# Mutations in an antibody Fv modelled against a RelE/ParE family toxin

Target, a type II toxin-antitoxin system RelE/ParE family toxin from Acidobacteriota: MAYRVKISARAERDLMEIYEHIRAEESERAKNWYFGLGETILSLHNMPGRCPTAPENRKLRQLLYGNKPNVYRLIFRITRKSSHVDVLHIRHGARSQFRISDIK

Starting Fv: VH: EVQLVQSGAEVKKPGESLKISCKGSGYNPTYYWIGWVRQMPGKGLEWMGVINFRNSDIRYSPSFQGQVTISADKSISTAYLQWSSLKASDTAMYYCARGFYNLFKPLFRMDLDVWGKGTTVTVSS VL: QSVLTQPPSASGTPGQRVTISCSGSSSNIGGSPVYWYQQLPGTAPKLFIYRNNKRRSGVPDRFSGSKSGTSASLAISGLRSEDEADYYCAATDSSTGTGVFGTGTKVTVL

Computed backbone of the complex, before any changes:
Amino acid sequence: MAYRVKISARAERDLMEIYEHIRAEESERAKNWYFGLGETILSLHNMPGRCPTAPENRKLRQLLYGNKPNVYRLIFRITRKSSHVDVLHIRHGARSQFRISDIK
Amino acid sequence: EVQLVQSGAEVKKPGESLKISCKGSGYNPTYYWIGWVRQMPGKGLEWMGVINFRNSDIRYSPSFQGQVTISADKSISTAYLQWSSLKASDTAMYYCARGFYNLFKPLFRMDLDVWGKGTTVTVSS
Amino acid sequence: QSVLTQPPSASGTPGQRVTISCSGSSSNIGGSPVYWYQQLPGTAPKLFIYRNNKRRSGVPDRFSGSKSGTSASLAISGLRSEDEADYYCAATDSSTGTGVFGTGTKVTVL
């Protein structure tokens, strides 16, 4: 059964910030990396439960994308009743901690 | 290595049909819009329309809606611009250009980073 | 229908500053990023400025873009003979999701 992947307003802003930070307009390599991030998000359509829970909150899950030192954490919630996934945050792995106050 | 290769120059008579092509290479076309731009001799650039290779969404300038057909063949990474009946006023240079596609908010932007060399179309009696 | 209006021409002597205005509306410049293109004679246009004021790699720093309200501007400081070209602003009409080019400005170096 496929899950519907939804992107929160906060995660949309995170994506735009990443796009601008890596200057994707300037580089084929940066564009391809950004598209890989997008495909990784969409992969949660299939078996999102495969991903481990977030250390900060066991009701949330995480999926990593990228290579050191540029690793990002996709923070999401699974709602099994309605078969959907909410992507809540996309954060650089070097940032200190995910806080509950960052969820809307 | 990213390239858009356009088909060769065309000399046609009014009333004839024409289909010109723009083949992309060196990138994944499903992440991009391909747009068509007209430039009449001695005139400025005119945005004609775009096609999204991921879902085949097409958007036309109001000035070109119903005047041309934009299409694509994903299997060969090629976009097309087509007239069913050419007019002398279709004499122009036609460029294709690649624009970024946002997977989660499919907004078209005028970030046209790669251009073909153009196809000259001459329509005269 | 969206229109981005530019002056038809601009000129200066080498070393001068030349500015090119681009006038639009809330549905285009007011609501979406502005791009600038240089077109040398006989060649395809080339993206110079993206997202209002960012220079593309390889574009000299004497080129700068800005946006205020429903208008945008391209400035060339220290004008050089190689800057003689046509320049176009471009934006999306946010209500229709369609693109528009400005009317174009021919820059002449005297």
């Amino acid at each position: 059964m496929a899950y519907r992947v939804k992107i929160s307003a906060r995660a949309e802003r995170d994506l735009m910030e990443i796009y601008e930070h890596i200057r994707a307009e300037e580089s084929e390599r940066a564009k391809n990396w950004y598209f890989g991030l997008g495909e990784t998000i969409l992969s949660l359509h299939n078996m999102p439960g495969r991903c481990p829970t977030a250390p900060e909150n066991r009701k949330l899950r995480q999926l990593l994308y990228g290579n050191k030192p540029n690793v990002y954490r996709l923070i999401f919630r699974i709602t099994r009743k309605s078969s959907h996934v909410d992507v809540l945050h996309i954060r650089h792995g070097a940032r200190s901690q995910f806080r509950i106050s960052d969820i809307k | 290595e990213v390239q858009l290769v356009q088909s060769g120059a065309e000399v046609k008579k009014p009333g004839e049909s024409l289909k010109i092509s723009c083949k992309g290479s060196g990138y994944n076309p499903t992440y991009y819009w391909i747009g068509w731009v007209r430039q009449m001799p001695g005139k400025g650039l005119e945005w004609m329309g775009v096609i999204n290779f991921r879902n085949s969404d097409i958007r036309y300038s109001p000035s070109f809606q119903g005047q041309v057909t934009i299409s694509a063949d994903k299997s060969i990474s090629t976009a097309y611009l087509q007239w069913s009946s050419l007019k002398a006023s279709d004499t122009a240079m036609y460029y294709c250009a690649r624009g970024f596609y946002n997977l989660f908010k499919p907004l078209f932007r005028m970030d046209l980073d790669v251009w073909g060399k153009g196809t000259t179309v001459t329509v005269s009696s | 229908q969206s229109v981005l209006t530019q002056p038809p021409s601009a000129s200066g002597t080498p070393g001068q500053r030349v500015t090119i205005s681009c006038s639009g509306s809330s549905s285009n410049i007011g609501g979406s990023p502005v791009y600038w293109y240089q077109q040398l004679p006989g060649t395809a246009p080339k993206l110079f400025i993206y997202r209002n004021n960012k220079r593309r790699s390889g574009v000299p720093d004497r080129f700068s873009g800005s946006k205020s309200g429903t208008s945008a501007s391209l400035a060339i400081s220290g004008l050089r003979s190689e800057d003689e070209a046509d320049y176009y602003c471009a934006a999306t009409d946010s209500s229709t999701g369609t693109g528009v080019f400005g009317t174009g400005t021919k820059v002449t170096v005297l």

The site was largely helical. In the starting model, VH CDR-H3 lay against the toxin's Ile7, Leu15, Tyr19, Tyr34, Phe35, Gly38, Ile41 and Leu42, while VL faced its Glu20, Glu25 and Glu26. All structures and binding effects came from computation, not measurement.

Numbering is sequential along each chain. Antibody residues are labelled VH or VL, and unlabelled residues belong to the toxin. Each variant was built on and compared with the current lead, initially the starting Fv.

## 1. VH L103N/R109K

After VH L103N/R109K, the Fv was predicted to hold the toxin more loosely than the current lead did. VH Leu103 had rested against Gly38. VH Asn103 kept that contact and added hydrogen bonds to Glu39 and the Phe35 backbone, but VH Tyr31 lost its own bond to Glu39. VH Lys109 gave up a faint contact with Met16. The new bonds may not have repaid the cost of burying an amide.

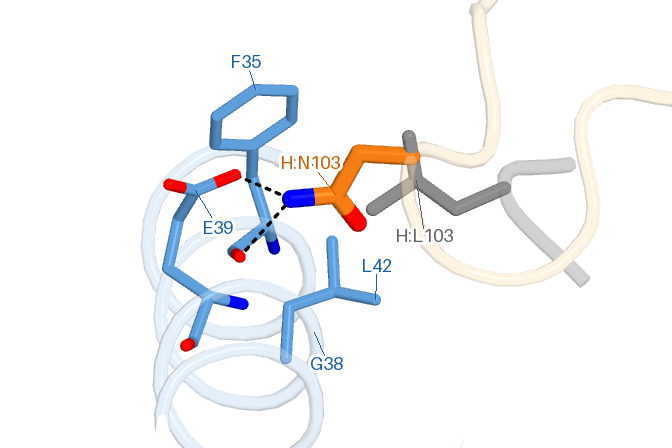
VH L103N beside Phe35, Gly38, Glu39 and Leu42, with the old side chain gray, the new one orange and toxin residues blue. Throughout, dashed lines are the polar contacts of just the one model drawn; only those that persist from model to model count as bonds in the text.

## 2. VH K105I/R109T/D111N

For VH K105I/R109T/D111N, the predicted outcome was a loss of affinity. VH Lys105 had formed a salt bridge with Glu12, whereas VH Ile105 only grazed Met16, so an ion pair was lost with little packing in return. VH Thr109 made no steady contact, VH Asn111 settled against Glu25, and VL Ser57 lost its backbone hydrogen bond to Glu26.

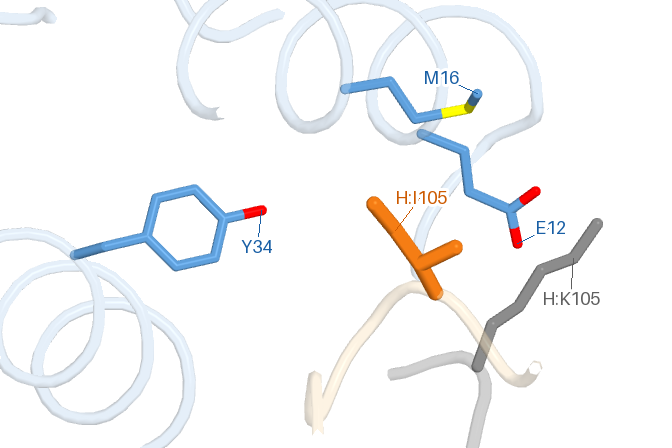
VH K105I with Glu12, Met16 and Tyr34.

## 3. VH F104N/K105S

With VH F104N/K105S, computed binding went down. VH Phe104 had spanned Ile7, Leu15, Gly38, Ile41 and Leu42, but the smaller, polar VH Asn104 reached only Ile7 and Leu15. VH Ser105 lost the Glu12 salt bridge. Both the uncovered hydrophobic surface and the missing charge could have contributed.

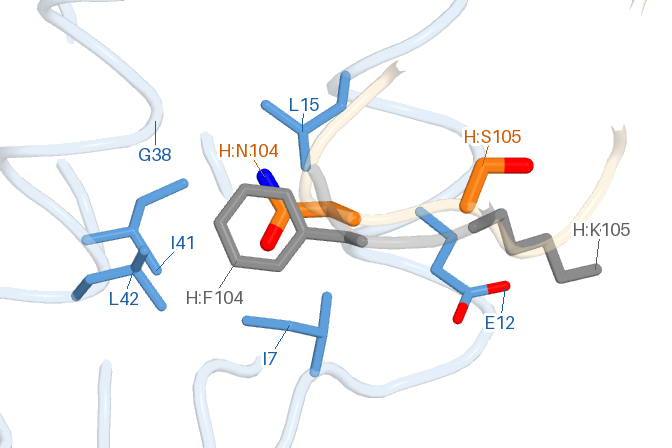
VH F104N/K105S with Ile7, Glu12, Leu15, Gly38, Ile41 and Leu42.

## 4. VH R54N/F100L and VL R55K

According to the prediction, VH R54N/F100L with VL R55K made the Fv worse at holding the toxin. VH Asn54 put nothing in place of the arginine's salt bridge to Glu39. VH Leu100 retained Tyr19 and Phe35 but lost Tyr34, suggesting that this aromatic cluster suited a ring. VL Lys55, like the arginine before it, merely brushed Glu26.

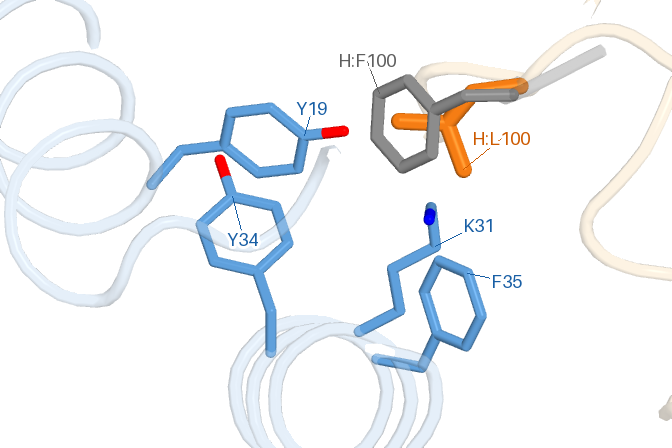
VH F100L with Tyr19, Lys31, Tyr34 and Phe35.

## 5. VH Y101N/N102M

VH Y101N/N102M was classed as affinity-enhancing in the model and became the current lead. VH Asn102 had made no steady contact, whereas VH Met102 lay against Met16 and Tyr19, plausibly burying more nonpolar surface. VH position 101 stayed at the edge of Phe35. Elsewhere, VH Arg109 gained a salt bridge to Glu20, VH Leu103 reached Phe35, and VH Tyr31 exchanged Glu39 for Asn32.

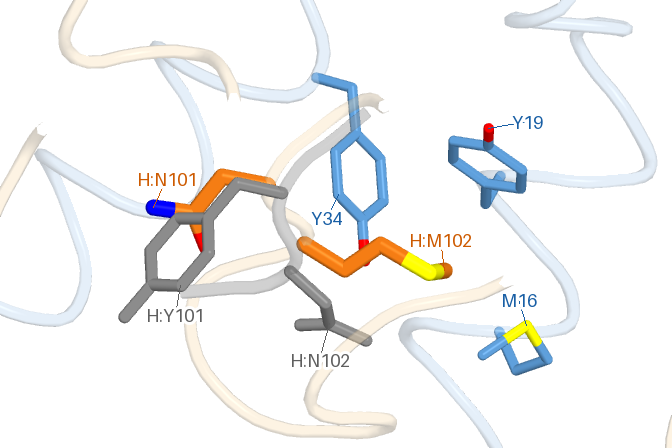
VH Y101N/N102M with Met16, Tyr19 and Tyr34.

## 6. VH R54Y/K105F

After VH R54Y/K105F, the modelled Fv held the toxin more tightly, and both mutations were carried forward. VH Tyr54 traded the Glu39 salt bridge for packing against Phe35 and Leu42. VH Lys105, by then touching Glu12 without a salt bridge, gave way to a ring covering Glu12, Leu15 and Met16. The added burial apparently outweighed the lost ion pairs, including that between VH Arg109 and Glu20.

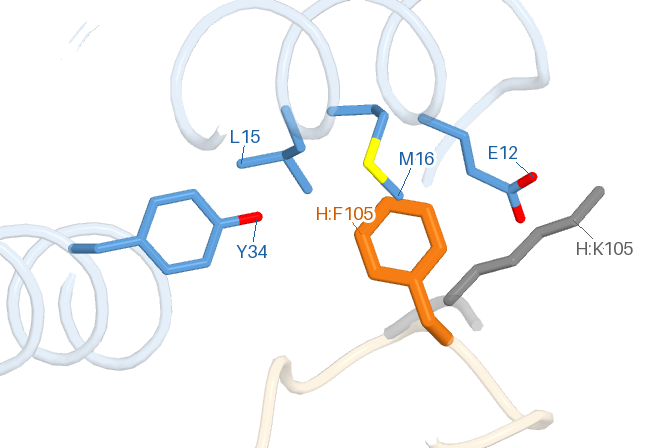
VH K105F with Glu12, Leu15, Met16 and Tyr34.

## 7. VH Y32F/G99I/D111N

The prediction for VH Y32F/G99I/D111N was a gain of affinity, making it the current lead. VH Phe32 stayed against Lys31 but lacked the tyrosine's hydrogen bond to Glu28. VH Asn111 removed a negative charge near Glu25, probably easing repulsion, although the same mutation had not rescued variant 2. VH Ile99, like the glycine, made no steady contact, so any effect was presumably indirect, perhaps on loop shape.

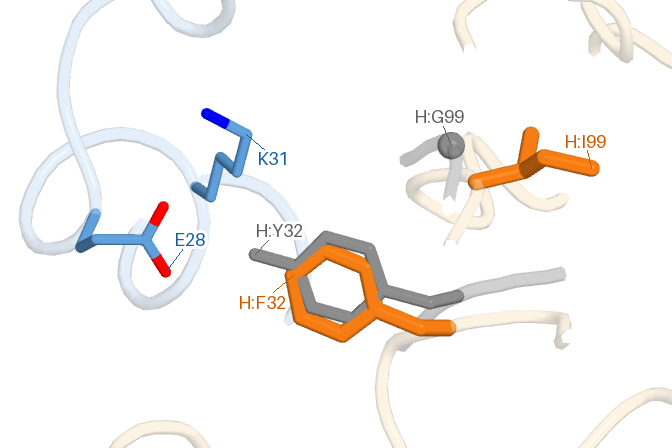
VH Y32F/G99I with Glu28 and Lys31.

## 8. VH Y27T and VL S57T

With VH Y27T and VL S57T, predicted binding fell sharply. VH Tyr27 had grazed Glu28, and VH Thr27 grazed Asn32 instead. VL Thr57 lost the serine's backbone hydrogen bond to Glu26. The pose shifted, giving CDR-H3 new contacts but separating VH Tyr31 from Asn32, VH Phe32 from Lys31 and VH Tyr54 from Phe35. The VH Tyr27 ring may have supported CDR-H1.

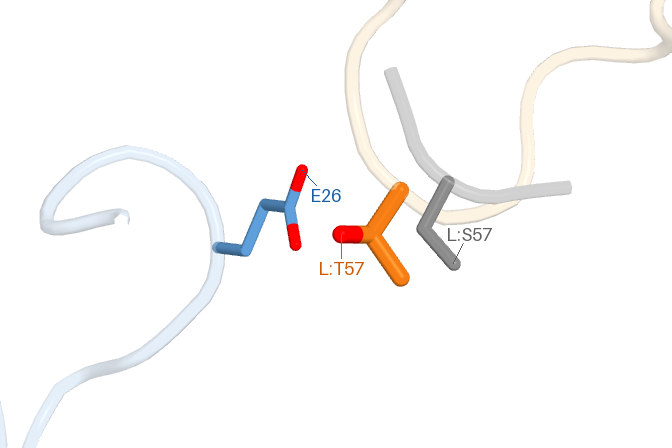
VL S57T with Glu26.

## 9. VH Y31V/R98K

By the prediction, VH Y31V/R98K left the Fv far worse at holding the toxin. The complex could not be modelled reliably, so the new contacts were unknown. In the current lead, VH Tyr31 lay against Asn32 and Phe35, and VH Arg98 formed a salt bridge with Glu28. Valine has less reach, and lysine keeps the charge but lacks arginine's broad hydrogen-bonding group.

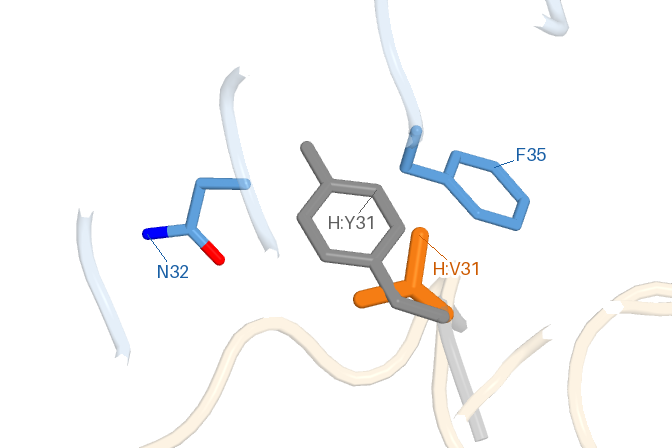
VH Y31V, laid onto the current lead's pose, with Asn32 and Phe35.

## 10. VH Y27W/R98K/F100Y

VH Y27W/R98K/F100Y was computed to be strongly affinity-reducing, and its placement on the toxin was uncertain. VH Phe100 had sat among Tyr19, Lys31, Tyr34 and Phe35, where an added hydroxyl might fit poorly. The bulkier VH Trp27 or a disturbed salt bridge between VH position 98 and Glu28 could equally have been responsible.

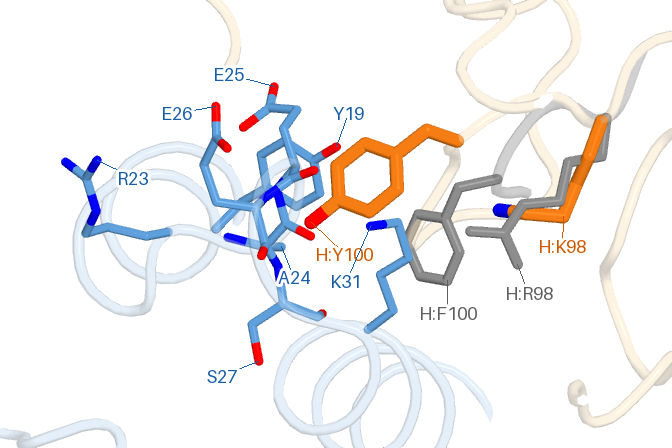
VH R98K/F100Y, laid onto the current lead's pose, with Tyr19, Glu25, Glu26 and Lys31 among the residues drawn.

## 11. VH Y54M/L103W/N111I

After VH Y54M/L103W/N111I, the Fv was expected to grip the toxin far more loosely. VH Met54 kept the Phe35 contact, and VH Ile111 set a nonpolar group against charged Glu25. VH Trp103 touched Ile41 and Leu42, abandoning the leucine's contacts with Phe35 and Gly38, while VH Met102 moved from Met16 and Tyr19 to Tyr34 and Phe35. The large indole may have displaced the loop.

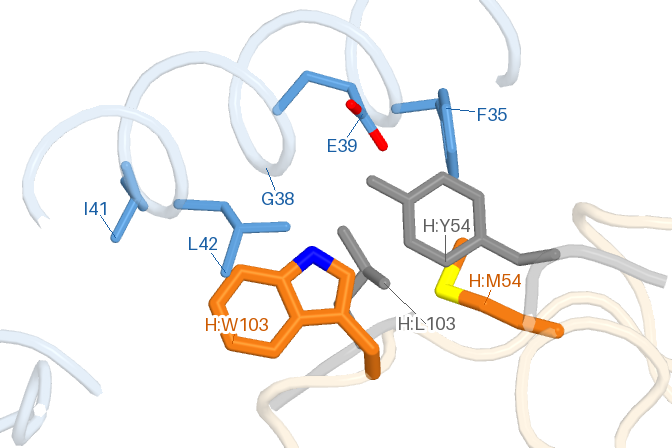
VH Y54M/L103W with Phe35, Gly38, Glu39, Ile41 and Leu42.

## 12. VH Y27F/Y31T/R98K

For VH Y27F/Y31T/R98K, the predicted outcome was a large loss of affinity, with no dependable pose. VH Phe27 dropped only a hydroxyl, whereas VH Thr31 removed the ring that had met Asn32 and Phe35. Every variant carrying VH R98K lacked a reliable pose, which cast suspicion on it, but each also altered CDR-H1.

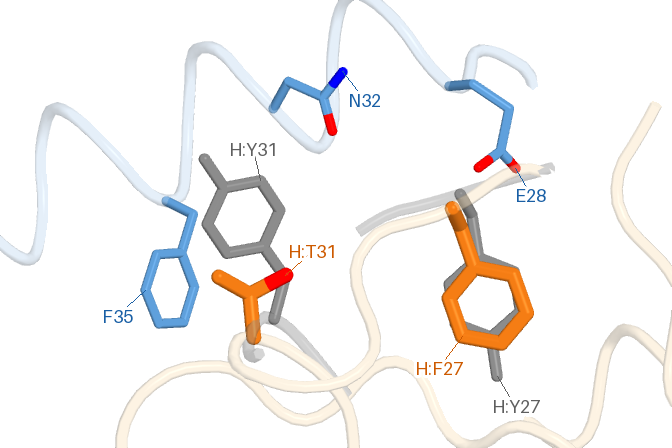
VH Y27F/Y31T, laid onto the current lead's pose, with Glu28, Asn32 and Phe35.

## 13. VH F105M and VL R51H

With VH F105M and VL R51H, modelled binding declined. VH Met105 kept Glu12 but lost Leu15 and Met16. VL Arg51 had formed salt bridges with Glu20 and Glu25; VL His51 instead hydrogen-bonded to Glu20 and touched Met16 and Tyr19. VL Tyr50 also lost Glu26. A shorter, mostly neutral histidine probably complemented this acidic patch less well.

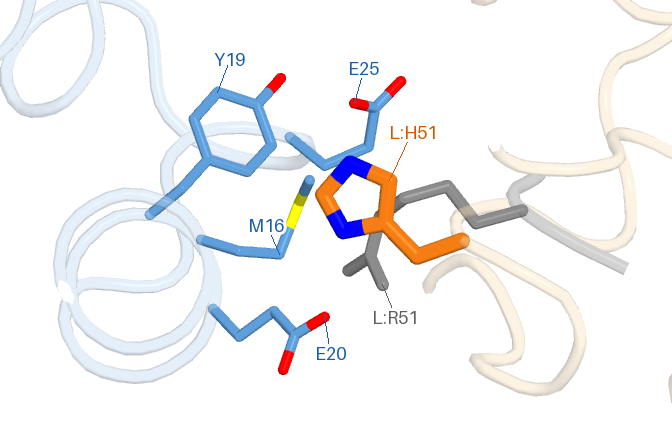
VL R51H with Met16, Tyr19, Glu20 and Glu25.

## 14. VH F32Y/F105S

According to the prediction, VH F32Y/F105S worsened the Fv's hold on the toxin. VH Tyr32 recovered its hydrogen bond to Glu28, but VH Ser105 only skimmed Met16 where the ring had covered Glu12, Leu15 and Met16. The lost packing seemed the likelier cause.

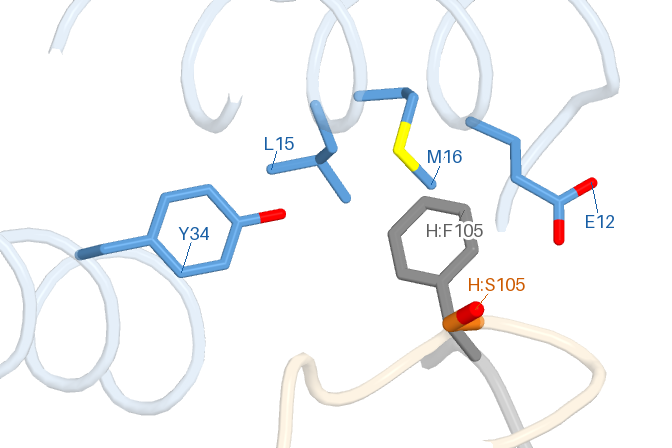
VH F105S with Glu12, Leu15, Met16 and Tyr34.

## 15. VH D57E/M102D/F105K

VH D57E/M102D/F105K was classed as affinity-reducing in the model. VH Asp102 lost Met16 and Tyr19 and scarcely reached Tyr34, and VH Lys105 made no steady contact, failing to restore the original Glu12 salt bridge. Charges appeared to be poor substitutes on this largely nonpolar surface. VH position 57 stayed outside the interface.

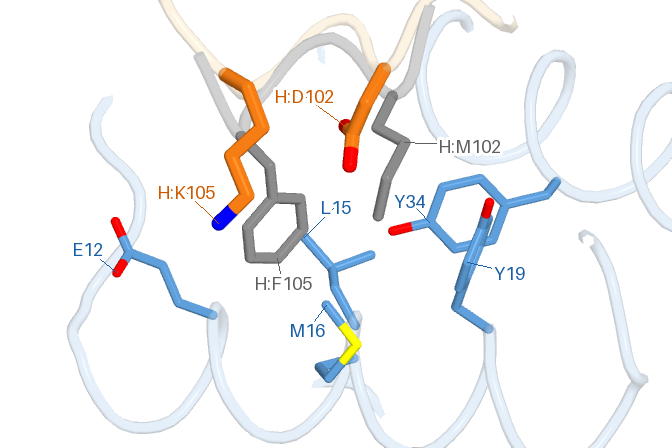
VH M102D/F105K with Glu12, Leu15, Met16, Tyr19 and Tyr34.

## 16. VH N101I/M102L

After VH N101I/M102L, the Fv was predicted to hold the toxin about as tightly as the current lead, which was retained. VH Ile101 touched Phe35 as the asparagine had, and VH Leu102 kept Tyr19 but lost Met16. These positions seemed to tolerate some variation among uncharged side chains.

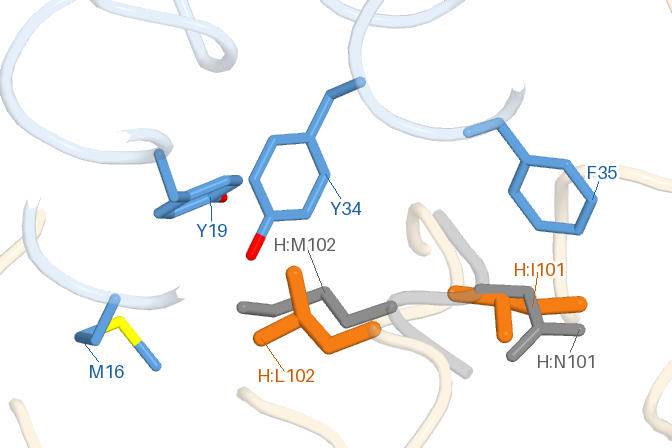
VH N101I/M102L with Met16, Tyr19, Tyr34 and Phe35.

## Final design and preferences of the site

The best design was variant 7, which carried VH Y32F/R54Y/G99I/Y101N/N102M/K105F/D111N. It had a confidently modelled interface and was predicted to bind far better than the starting Fv.

Final Fv: VH: EVQLVQSGAEVKKPGESLKISCKGSGYNPTYFWIGWVRQMPGKGLEWMGVINFYNSDIRYSPSFQGQVTISADKSISTAYLQWSSLKASDTAMYYCARIFNMLFFPLFRMNLDVWGKGTTVTVSS VL: QSVLTQPPSASGTPGQRVTISCSGSSSNIGGSPVYWYQQLPGTAPKLFIYRNNKRRSGVPDRFSGSKSGTSASLAISGLRSEDEADYYCAATDSSTGTGVFGTGTKVTVL

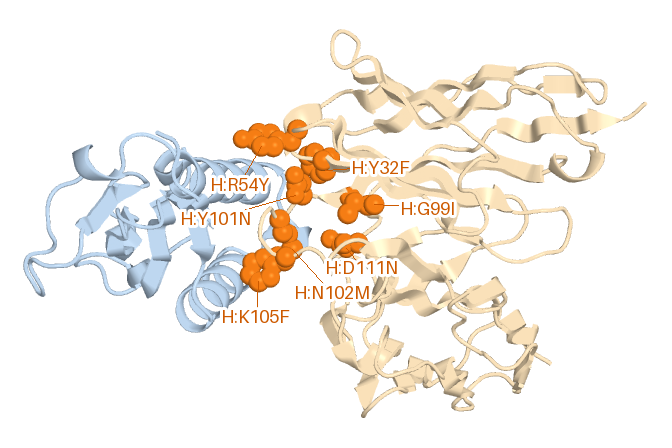
The final complex, with the toxin pale blue, the Fv pale orange and side chains that differ from the start as orange spheres.

Because mutations were always combined, preferences at single positions remained inferences. Above all, the predictions favored a hydrophobic CDR-H3: VH Phe100 in the aromatic cluster, methionine or leucine at VH 102 against Tyr19, VH Leu103 over Gly38, VH Phe104 between Ile7 and Leu42, and VH Phe105 across Leu15 and Met16. Tyrosines at VH 31 and 54 added packing against Phe35.

Around this core, the favored designs paired VH Arg98 with Glu28, VH Asp113 with Lys31, and VL Arg51 with Glu20 and Glu25. They kept VL Tyr50 and VL Ser57 hydrogen-bonded to Glu26 and placed a neutral amide at VH 111. The predictions argued against small or charged replacements at VH 102–105, tryptophan at VH 103, and loss of the positive charge at VL 51. Changes to VH Tyr27, VH Tyr31 or VH Arg98 warranted particular caution, since each was accompanied by a large predicted loss.